The starting design is a 64-residue minibinder with three helices, modelled against a putative gamma-glutamylcyclotransferase from Cellvibrionales.

Target sequence: MQAIFLYGSLMDTEIRRHVFADTVSPGQVRPAVARDHRTLTYPGETFPILVPQPGGLVQGEVLLSPNSEALARMAFYEGDEYGMAALNIELENGQQLTAHYNQASNEELPVTEPWCFHQWQRSERDTLVEMCRQYMHRCWGKMSVLEADAVWQELQSLRA

Starting design: MSELEKRLRELFKVILENAEVPGGIPSLKEALEIFEEYKKKFPDVTEEEFKEFYFDFKRRRQFF

This is the structural model for those sequences.
Amino acid sequence: MQAIFLYGSLMDTEIRRHVFADTVSPGQVRPAVARDHRTLTYPGETFPILVPQPGGLVQGEVLLSPNSEALARMAFYEGDEYGMAALNIELENGQQLTAHYNQASNEELPVTEPWCFHQWQRSERDTLVEMCRQYMHRCWGKMSVLEADAVWQELQSLRA
Amino acid sequence: MSELEKRLRELFKVILENAEVPGGIPSLKEALEIFEEYKKKFPDVTEEEFKEFYFDFKRRRQFF
């Protein structure tokens, strides 16, 4: 897998630092646009899902050429790379390329509002940064994702 | 934790141990293929119950 489209919390540089540590350099992440798509807030959660939307536009980022450790860390944080879907994205210079993104598995799309990264950064980011820091520090390289789920649930209950 | 939830977590642990890519949640297709291989050890778990567990587990994660 050569390129991954980021449309949610991994666009935040501090979240990326905790998830990827030193496996991703700043130059590997570039602005990118996904046309005919939109991000919506998952009901009851603070994170987005990426959905088709004719005429829509998602201003996201692309992670180029992640190594195997970066991919494993990302999967530990969010999901398995084999569960990703492909889409076409456009770089700032107009170059088109195929990237992969973590696709929502449930096809029921509840009524919800658009997800806005800037608004999320103002209102939700600090909580997730700390949860992500503790989660990756305590769990990565030390336990399975199933065991780590208990830690994630603990961190969520402390922040709620 | 219900007995069903304990069995589902045990099944999922087996699936994770046998999945091709370490560190994450395998695709539903791969998870079901492994579940089919181990079905005799989990006769009390239906595919429907496992799918519900699987999607709930994935949903609790952050999206990219």

The binder's first and third helices rest on a target helix carrying Val145, Leu146 and Asp149. Binder Leu16 and Phe57 pack there, while Arg9 and Arg60 form salt bridges with Asp149. The loop after the binder's first helix runs past target Asp80 and Tyr82, and its C-terminal tail reaches target Glu78 and Phe47. All structures and binding outcomes here come from computation, not from experiment.

## Trial 1: F12V/F57Y

Binder Phe12 grazes target Leu146, and Phe57 packs against target Val145, Leu146 and Asp149. F12V/F57Y presumably makes the binder inferior to the starting design, which remains the working design. The variant has no reliable pose. A smaller side chain at 12 or a hydroxyl at 57 could disturb this largely nonpolar contact, but their effects cannot be separated.

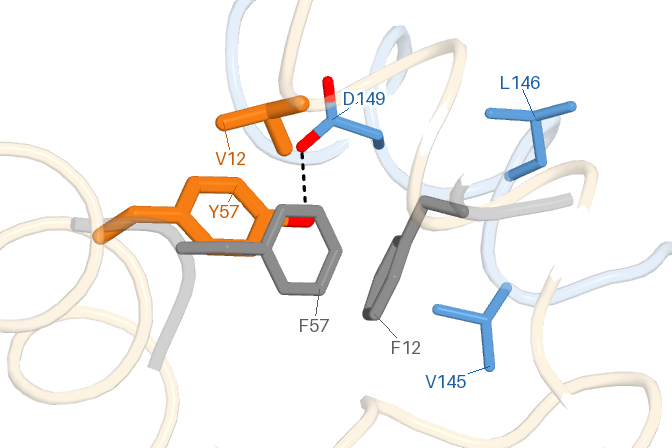
F12V/F57Y beside target Val145, Leu146 and Asp149, with old side chains gray, new ones orange and target residues blue. The close-ups each come from a single predicted structure, whose polar contacts are dashed; some don't hold up in repeat predictions, and the text doesn't count them.

## Trial 2: I25K

Binder Ile25, in the loop, makes a backbone-to-backbone hydrogen bond with target Asp80. With I25K, the binder is expected to bind less tightly, and the mutation is dropped. No trustworthy pose emerges to show why. Lysine might seem a natural partner for aspartate, but a nearby opposite charge is apparently not enough.

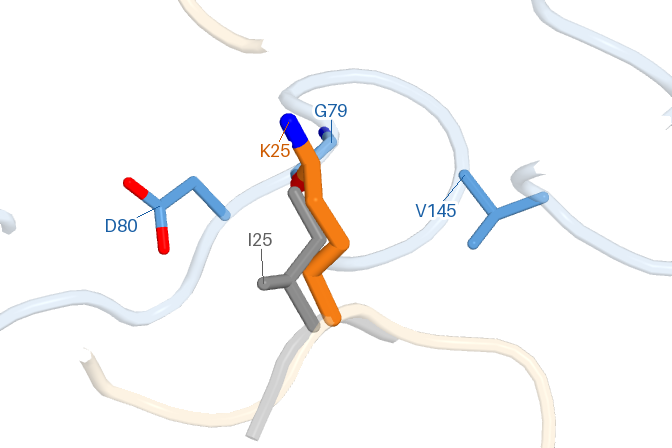
I25K with target Gly79, Asp80 and Val145.

## Trial 3: I25Y

The same Ile25, held to target Asp80 through its backbone, becomes tyrosine. With I25Y, the binder likely ranks above the working design, and the mutation is kept.

Tyr25 hydrogen-bonds to Asp80 and packs against both it and target Val145. A broad ring with a polar tip probably suits this partly polar, partly nonpolar spot. Elsewhere, binder Arg61 gains a hydrogen bond to the target Phe76 backbone and Phe63 reaches target Tyr77 and Trp152, while Arg9 loses its salt bridge.

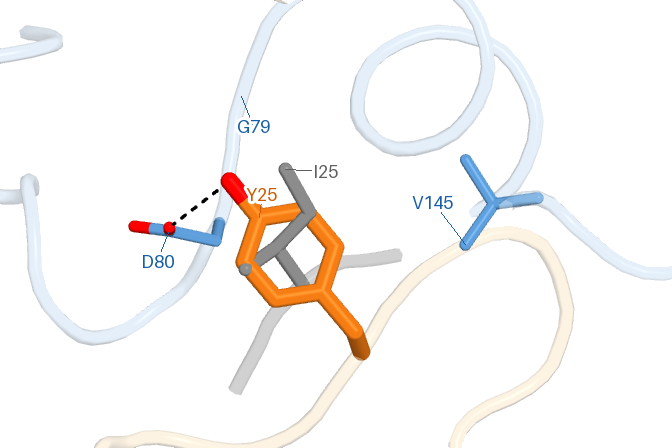
I25Y with target Gly79, Asp80 and Val145.

## Trial 4: K58R/R59E

On the binder's third helix, Lys58 forms a salt bridge with target Asp80, and Arg59 hydrogen-bonds to target Tyr42. Judged against the working design, the K58R/R59E variant's predicted hold is far looser, so neither mutation stays. It cannot be placed with confidence. Reversing a charge near an acidic surface is a plausible cause, though the bulkier arginine at 58 may also matter.

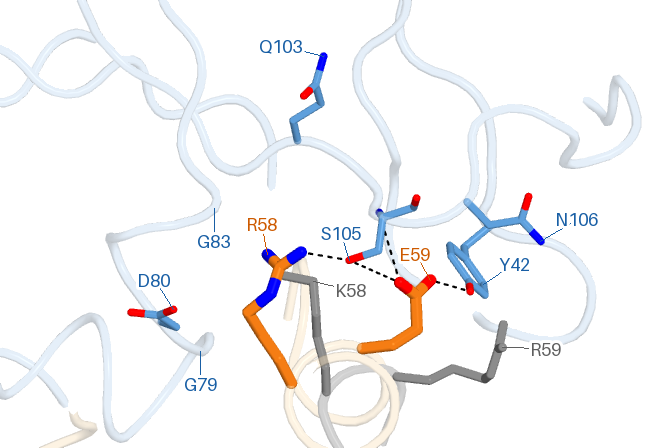
K58R/R59E with target residues including Tyr42, Asp80 and Ser105.

## Trial 5: F63R/F64P

Binder Phe63 packs on target Tyr77, Glu78 and Trp152. Phe64 lies against target Tyr7, Phe47, Pro48 and Asn102, and both residues bond to target Ser9 through their backbones. In predicted binding, the advantage goes to F63R/F64P, which becomes the working design.

Arg63 packs on Phe47 and Trp152 and hydrogen-bonds to the Tyr77 backbone, while Pro64 sits against Tyr7, Phe47 and target Ala104. Binder Gln62 gains a bond to the target Gln103 backbone. Arginine can both lie along rings and donate hydrogen bonds, and proline may steady the tail, but this trial cannot divide the credit.

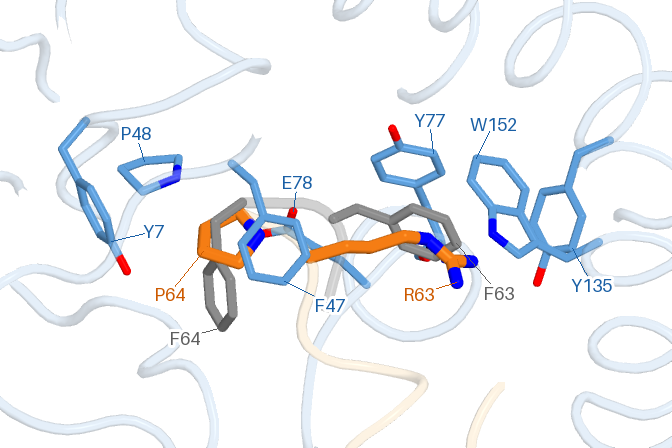
F63R/F64P with target residues including Tyr7, Phe47, Tyr77 and Trp152.

## Trial 6: P22K

Binder Pro22, in the loop, only brushes target Ala72. P22K presumably makes the binder superior to the working design, and it is carried forward. Lys22 makes just light contact with target Ser68, Ala72, Glu81 and Trp140, and binder Gln62 loses its new hydrogen bond. These contacts do not explain the gain, although a freer loop or an added positive charge might.

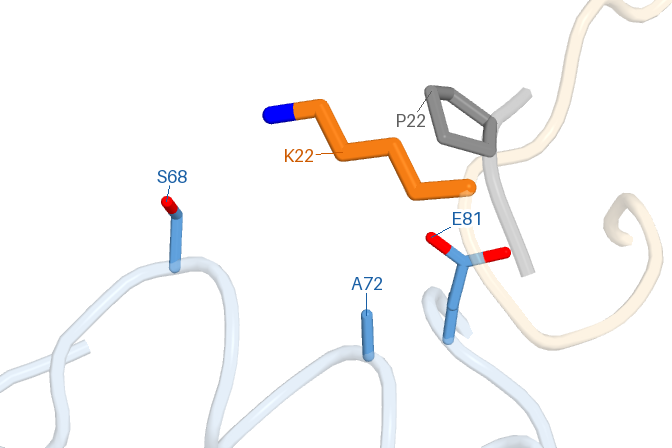
P22K with target Ser68, Ala72 and Glu81.

## Trial 7: R9F/K22L/F53Y/F57N

Binder Arg9 and Phe53 skim target Leu146, Lys22 lies loosely near target Ala72 and Glu81, and Phe57 covers target Val145, Leu146 and Asp149. With R9F/K22L/F53Y/F57N, the binder is expected to bind much less tightly, and the set is discarded.

Phe9 packs on Leu146 and Leu22 on Ala72, while Tyr53 remains marginal. Asn57 hardly reaches Asp149, and binder Arg60 loses its salt bridge to that residue. Removing the ring at 57 is a likely contributor, though it is not tested alone here.

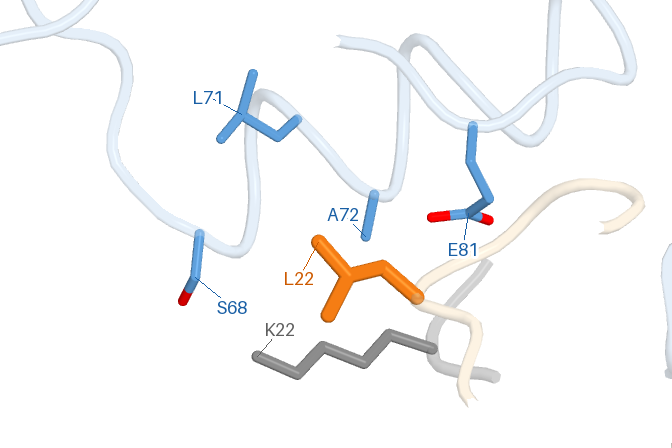
K22L with target Ser68, Leu71, Ala72 and Glu81.

## Trial 8: K22I/Y25I

Binder Lys22 has only glancing contacts around target Ala72, whereas Tyr25 packs on target Asp80 and Val145. With K22I/Y25I, the binder likely ranks alongside the working design, which is retained.

Ile22 packs on target Leu71, Ala72, Ala75 and Glu81, and its backbone bonds to Glu81. Ile25 touches Asp80 but not Val145. Since tyrosine at 25 was favored earlier, better packing at 22 may be offsetting its removal.

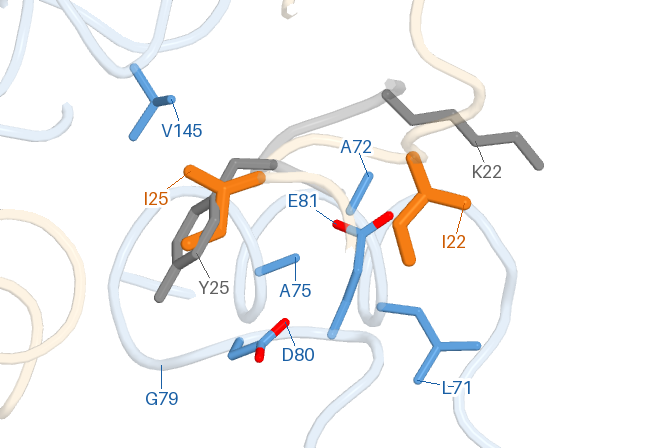
K22I/Y25I with target residues including Leu71, Ala72, Asp80 and Val145.

## Trial 9: K22L/K29E/Q62K/R63F

Binder Lys22 sits lightly by target Ala72, Lys29 has no lasting contact, and Gln62 packs on target Phe47. Arg63 now lies against target Tyr77, Glu78 and Trp152 and bonds to the Tyr77 backbone. Against the working design, the modelled hold of K22L/K29E/Q62K/R63F is far looser, and none of it is kept.

Leu22 packs around Ala72, and Glu29 stays off the target. Lys62 merely grazes target Ser105, and Phe63 touches only Phe47. The tail's lost contacts probably outweigh any benefit in the loop.

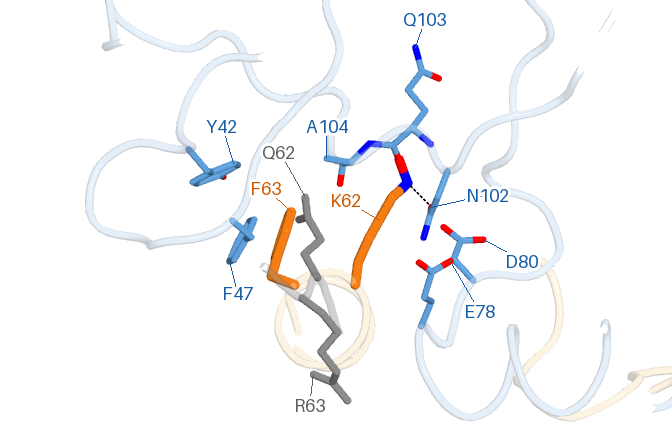
Q62K/R63F with target residues including Phe47, Glu78 and Ala104.

## Trial 10: P64L

In the working design, binder Pro64 now packs on target Trp120 and Leu128, with backbone hydrogen bonds to target Ser9. Comparing P64L with that design, the computed advantage lies heavily with proline, which stays.

Leu64 keeps a backbone bond to Ser9 but loses the backbone-to-backbone one, and it packs on target Tyr77 and Trp152 instead. Proline's compact, rigid ring seems to seat the chain end in a way that hydrophobicity alone cannot.

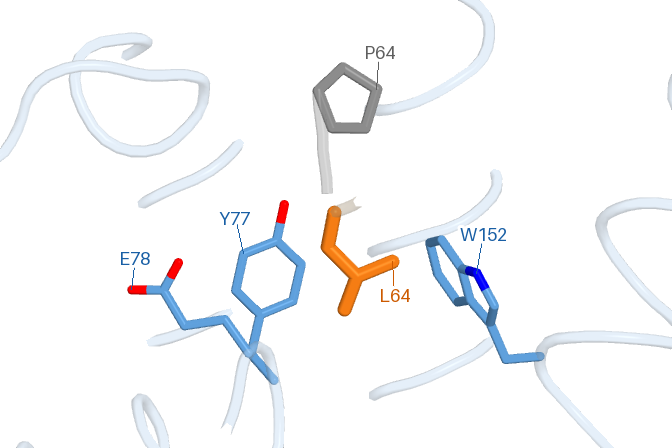
P64L with target Tyr77, Glu78 and Trp152, the old binder overlaid on the new pose.

## Trial 11: R63F

Binder Arg63 bonds to the target Tyr77 backbone and packs on Tyr77, Glu78 and Trp152. On its own, R63F presumably makes the binder inferior to the working design, so arginine remains.

Phe63 contacts only target Phe47, and its side chain cannot donate a hydrogen bond. This suggests that arginine's polar head matters here. The drop is smaller than in trial 9, so the other mutations there probably carry an additional cost.

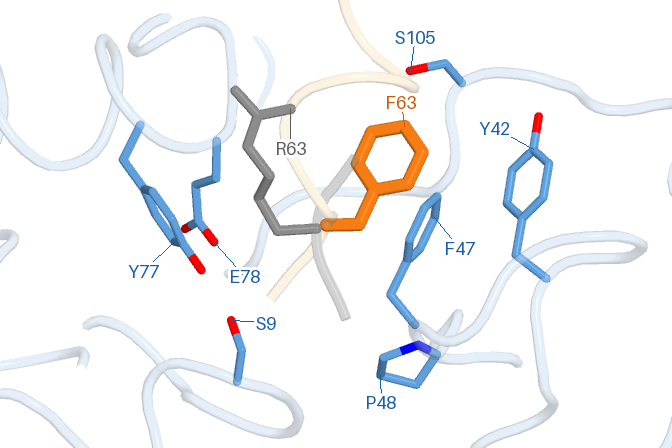
R63F with target residues including Phe47, Tyr77 and Glu78.

## Trial 12: G23V/R59N/R60N/R63F

Binder Gly23 lies just within reach of target Ala75, Phe76 and Trp140, among others. Arg59 and Arg60 form salt bridges with target Glu107 and Asp149, respectively, and Arg63 bonds to target Tyr77. With G23V/R59N/R60N/R63F, the binder is expected to bind far less tightly, and the set is rejected.

No dependable pose results. Stripping arginines from an acidic interface is a plausible cause, and valine may also strain the loop.

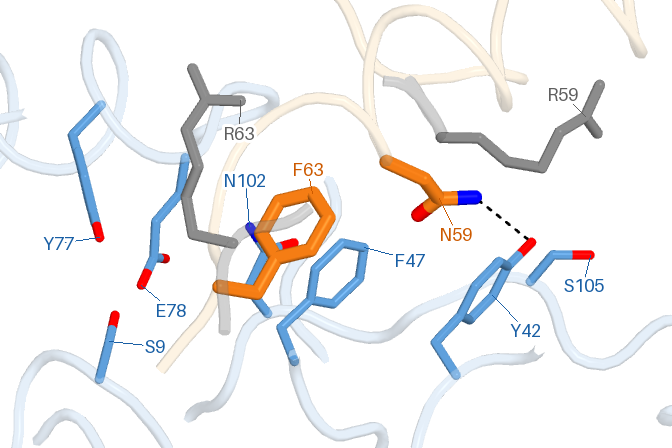
R59N/R63F with target residues including Phe47, Tyr77, Glu78 and Ser105.

## Trial 13: D56E

Binder Asp56, on the third helix, has no persistent contact with the target. With D56E, the binder likely ranks level with the working design, and the mutation is not adopted. Glu56 keeps the same charge and also stays clear of the target, which fits the tie.

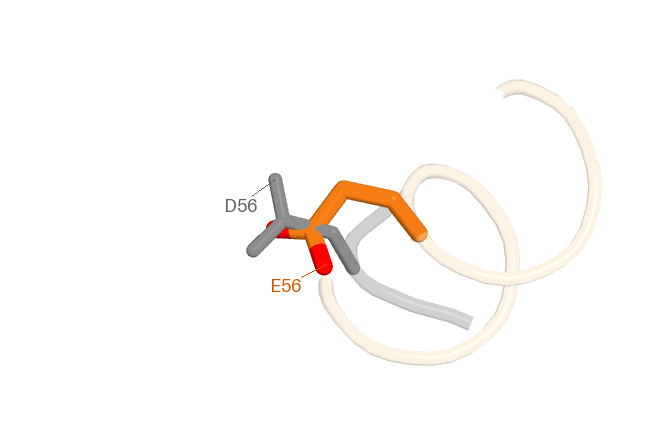
D56E, with no target residue near enough to draw.

## Trial 14: V45I

Binder Val45 lies in a loop away from the interface. The V45I variant's predicted hold is neither firmer nor looser, and the working design is unchanged. Ile45 makes no stable contact either, so its extra carbon probably goes unnoticed by the target.

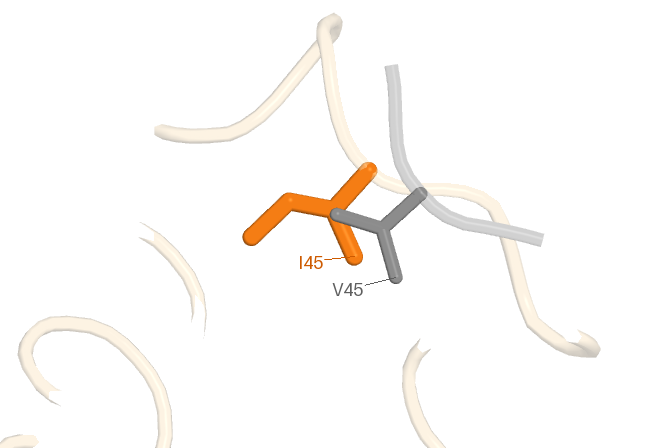
V45I, with no target residue in drawing range.

## Trial 15: K22R/K29E/V45I/F53W

Binder Lys22 brushes the target around Ser68 and Ala72, and Phe53 just reaches target Leu146. Lys29 and Val45 make no steady contact. Predicted binding gives the advantage to K22R/K29E/V45I/F53W, and all four mutations enter the working design.

Arg22 forms a salt bridge with target Glu69 and packs on Glu69 and Ala72. The larger ring of Trp53 packs on Leu146, while Glu29 and Ile45 remain off the interface. The new contacts at 22 and 53 are the likeliest explanation, but neither mutation is isolated.

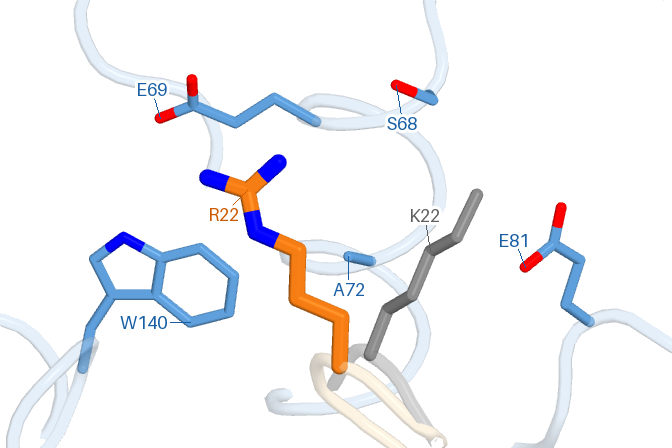
K22R with target residues including Ser68, Glu69 and Ala72.

## Trial 16: P64S

Binder Pro64 rests on target Trp120 and Leu128 and bonds to target Ser9. P64S presumably leaves the binder inferior to the working design, and it is set aside.

Ser64 keeps a backbone bond to Ser9 and adds hydrogen bonds to target Glu78. However, the packing on Trp120 and Leu128 disappears, and binder Arg63 no longer packs on Glu78. As with leucine, new contacts apparently fail to replace proline's fit.

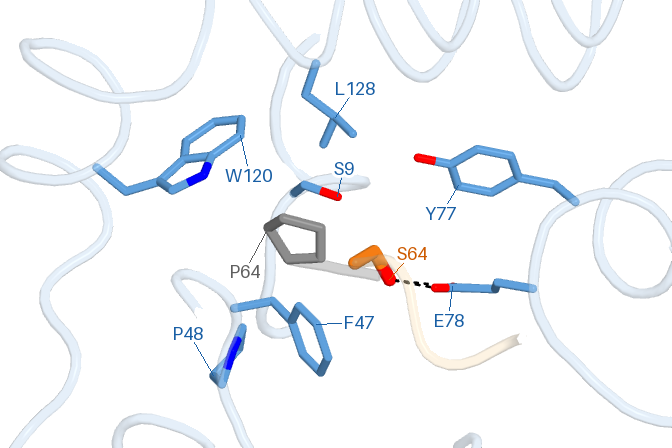
P64S with target residues including Ser9, Glu78, Trp120 and Leu128.

## Trial 17: R61Y

Binder Arg61 hydrogen-bonds to the backbones of target Phe76 and Tyr77 and packs on target Val145. With R61Y, the binder is expected to bind less tightly, so Arg61 stays.

Tyr61 keeps the Phe76 bond, adds one to target Tyr135 and packs more widely, on target Glu78, Gly79, Val145 and Asp149. The Tyr77 bond is lost, as is the packing of binder Arg63 on Glu78. A positive group able to bridge neighboring backbone carbonyls seems to matter more than broad contact.

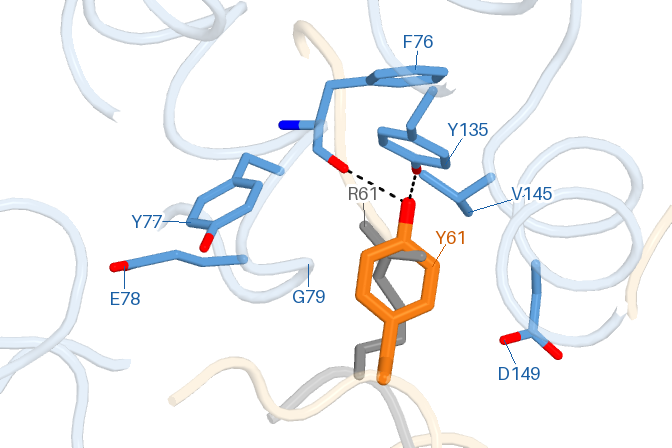
R61Y with target residues including Phe76, Tyr77, Tyr135 and Val145.

## Trial 18: F57M

Binder Phe57 spans target Val145, Leu146 and Asp149. With F57M, the binder likely ranks far below the working design, and phenylalanine is retained.

Met57 packs only on Asp149. Binder Arg60 loses its salt bridge there, and Arg61 comes off Val145. The flat, rigid phenyl ring probably both covers the nonpolar patch and helps position the neighboring arginines, which flexible methionine does not.

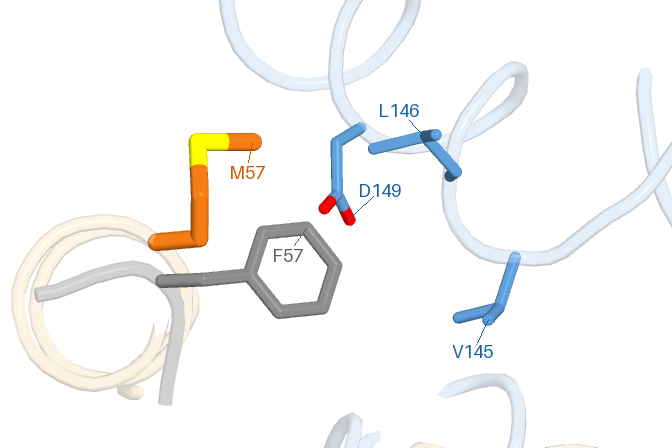
F57M with target Val145, Leu146 and Asp149.

## Trial 19: G23W/F57R/Q62F/R63I

Binder Gly23 hovers by target Ala72, Ala75 and Trp140, and Phe57 covers target Val145 and Leu146. Gln62 packs on target Phe47, and Arg63 bonds to target Tyr77. The modelled hold of G23W/F57R/Q62F/R63I is much looser than the working design's, and the variant is discarded.

The binder shifts on the target. Trp23, Phe62 and Ile63 all find packing partners, but Arg57 moves to target Glu45 and Phe47, and binder Arg60 trades target Asp149 for Asp80. Losing the original seating probably costs more than the new contacts return, though no single mutation can be blamed.

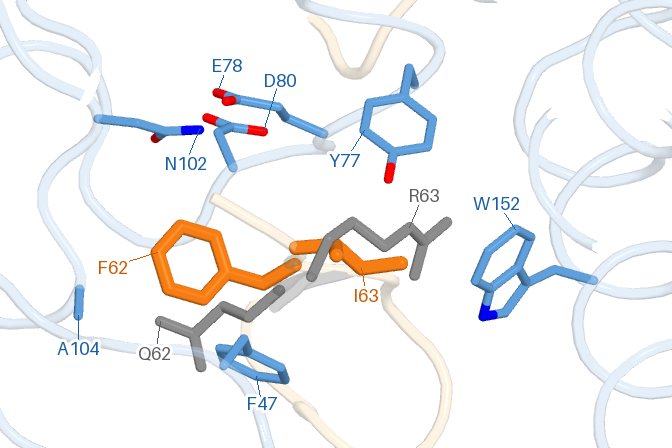
Q62F/R63I with target residues including Phe47, Tyr77, Asp80 and Trp152.

## The final design

The best design is the one from trial 15, carrying P22R/I25Y/K29E/V45I/F53W/F63R/F64P relative to the start. It is predicted to bind far better than the starting design, and its interface is modelled with confidence.

Final design: MSELEKRLRELFKVILENAEVRGGYPSLEEALEIFEEYKKKFPDITEEEFKEWYFDFKRRRQRP

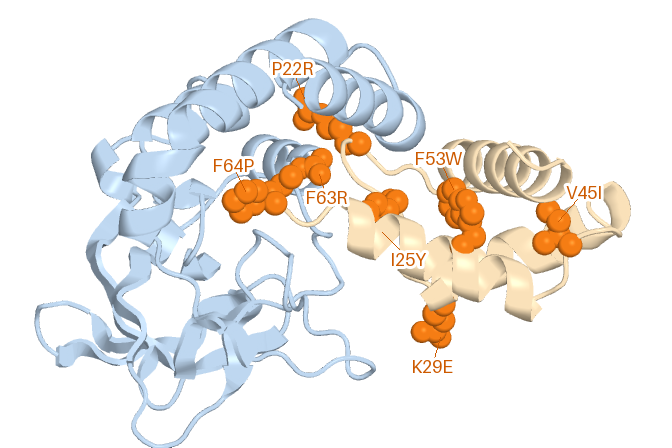
The final complex, with the target pale blue, the binder pale orange and side chains that differ from the start as orange spheres.

## What the target wants

The predictions favor aromatic cover over target Val145 and Leu146. Binder Phe57 is central, flanked by Phe12, Trp53 and Tyr25, which also rests on target Asp80.

Around this patch, they favor positive side chains: binder Lys58 at target Asp80, Arg60 at Asp149, and Arg61 and Arg63 at the backbone of Phe76 and Tyr77. Position 22 appears more tolerant, with its arginine reaching target Glu69. At the chain end, Pro64 is preferred, bonding to target Ser9 and packing on Trp120 and Leu128.

The predictions argue against replacing Phe57 or Pro64, putting lysine at 25, or exchanging the arginines at 61 and 63 for rings. Variants that remove or reverse positive charge at 59 and 60 also fare poorly, though only in combination with other mutations. Conservative swaps away from the interface are expected to change little.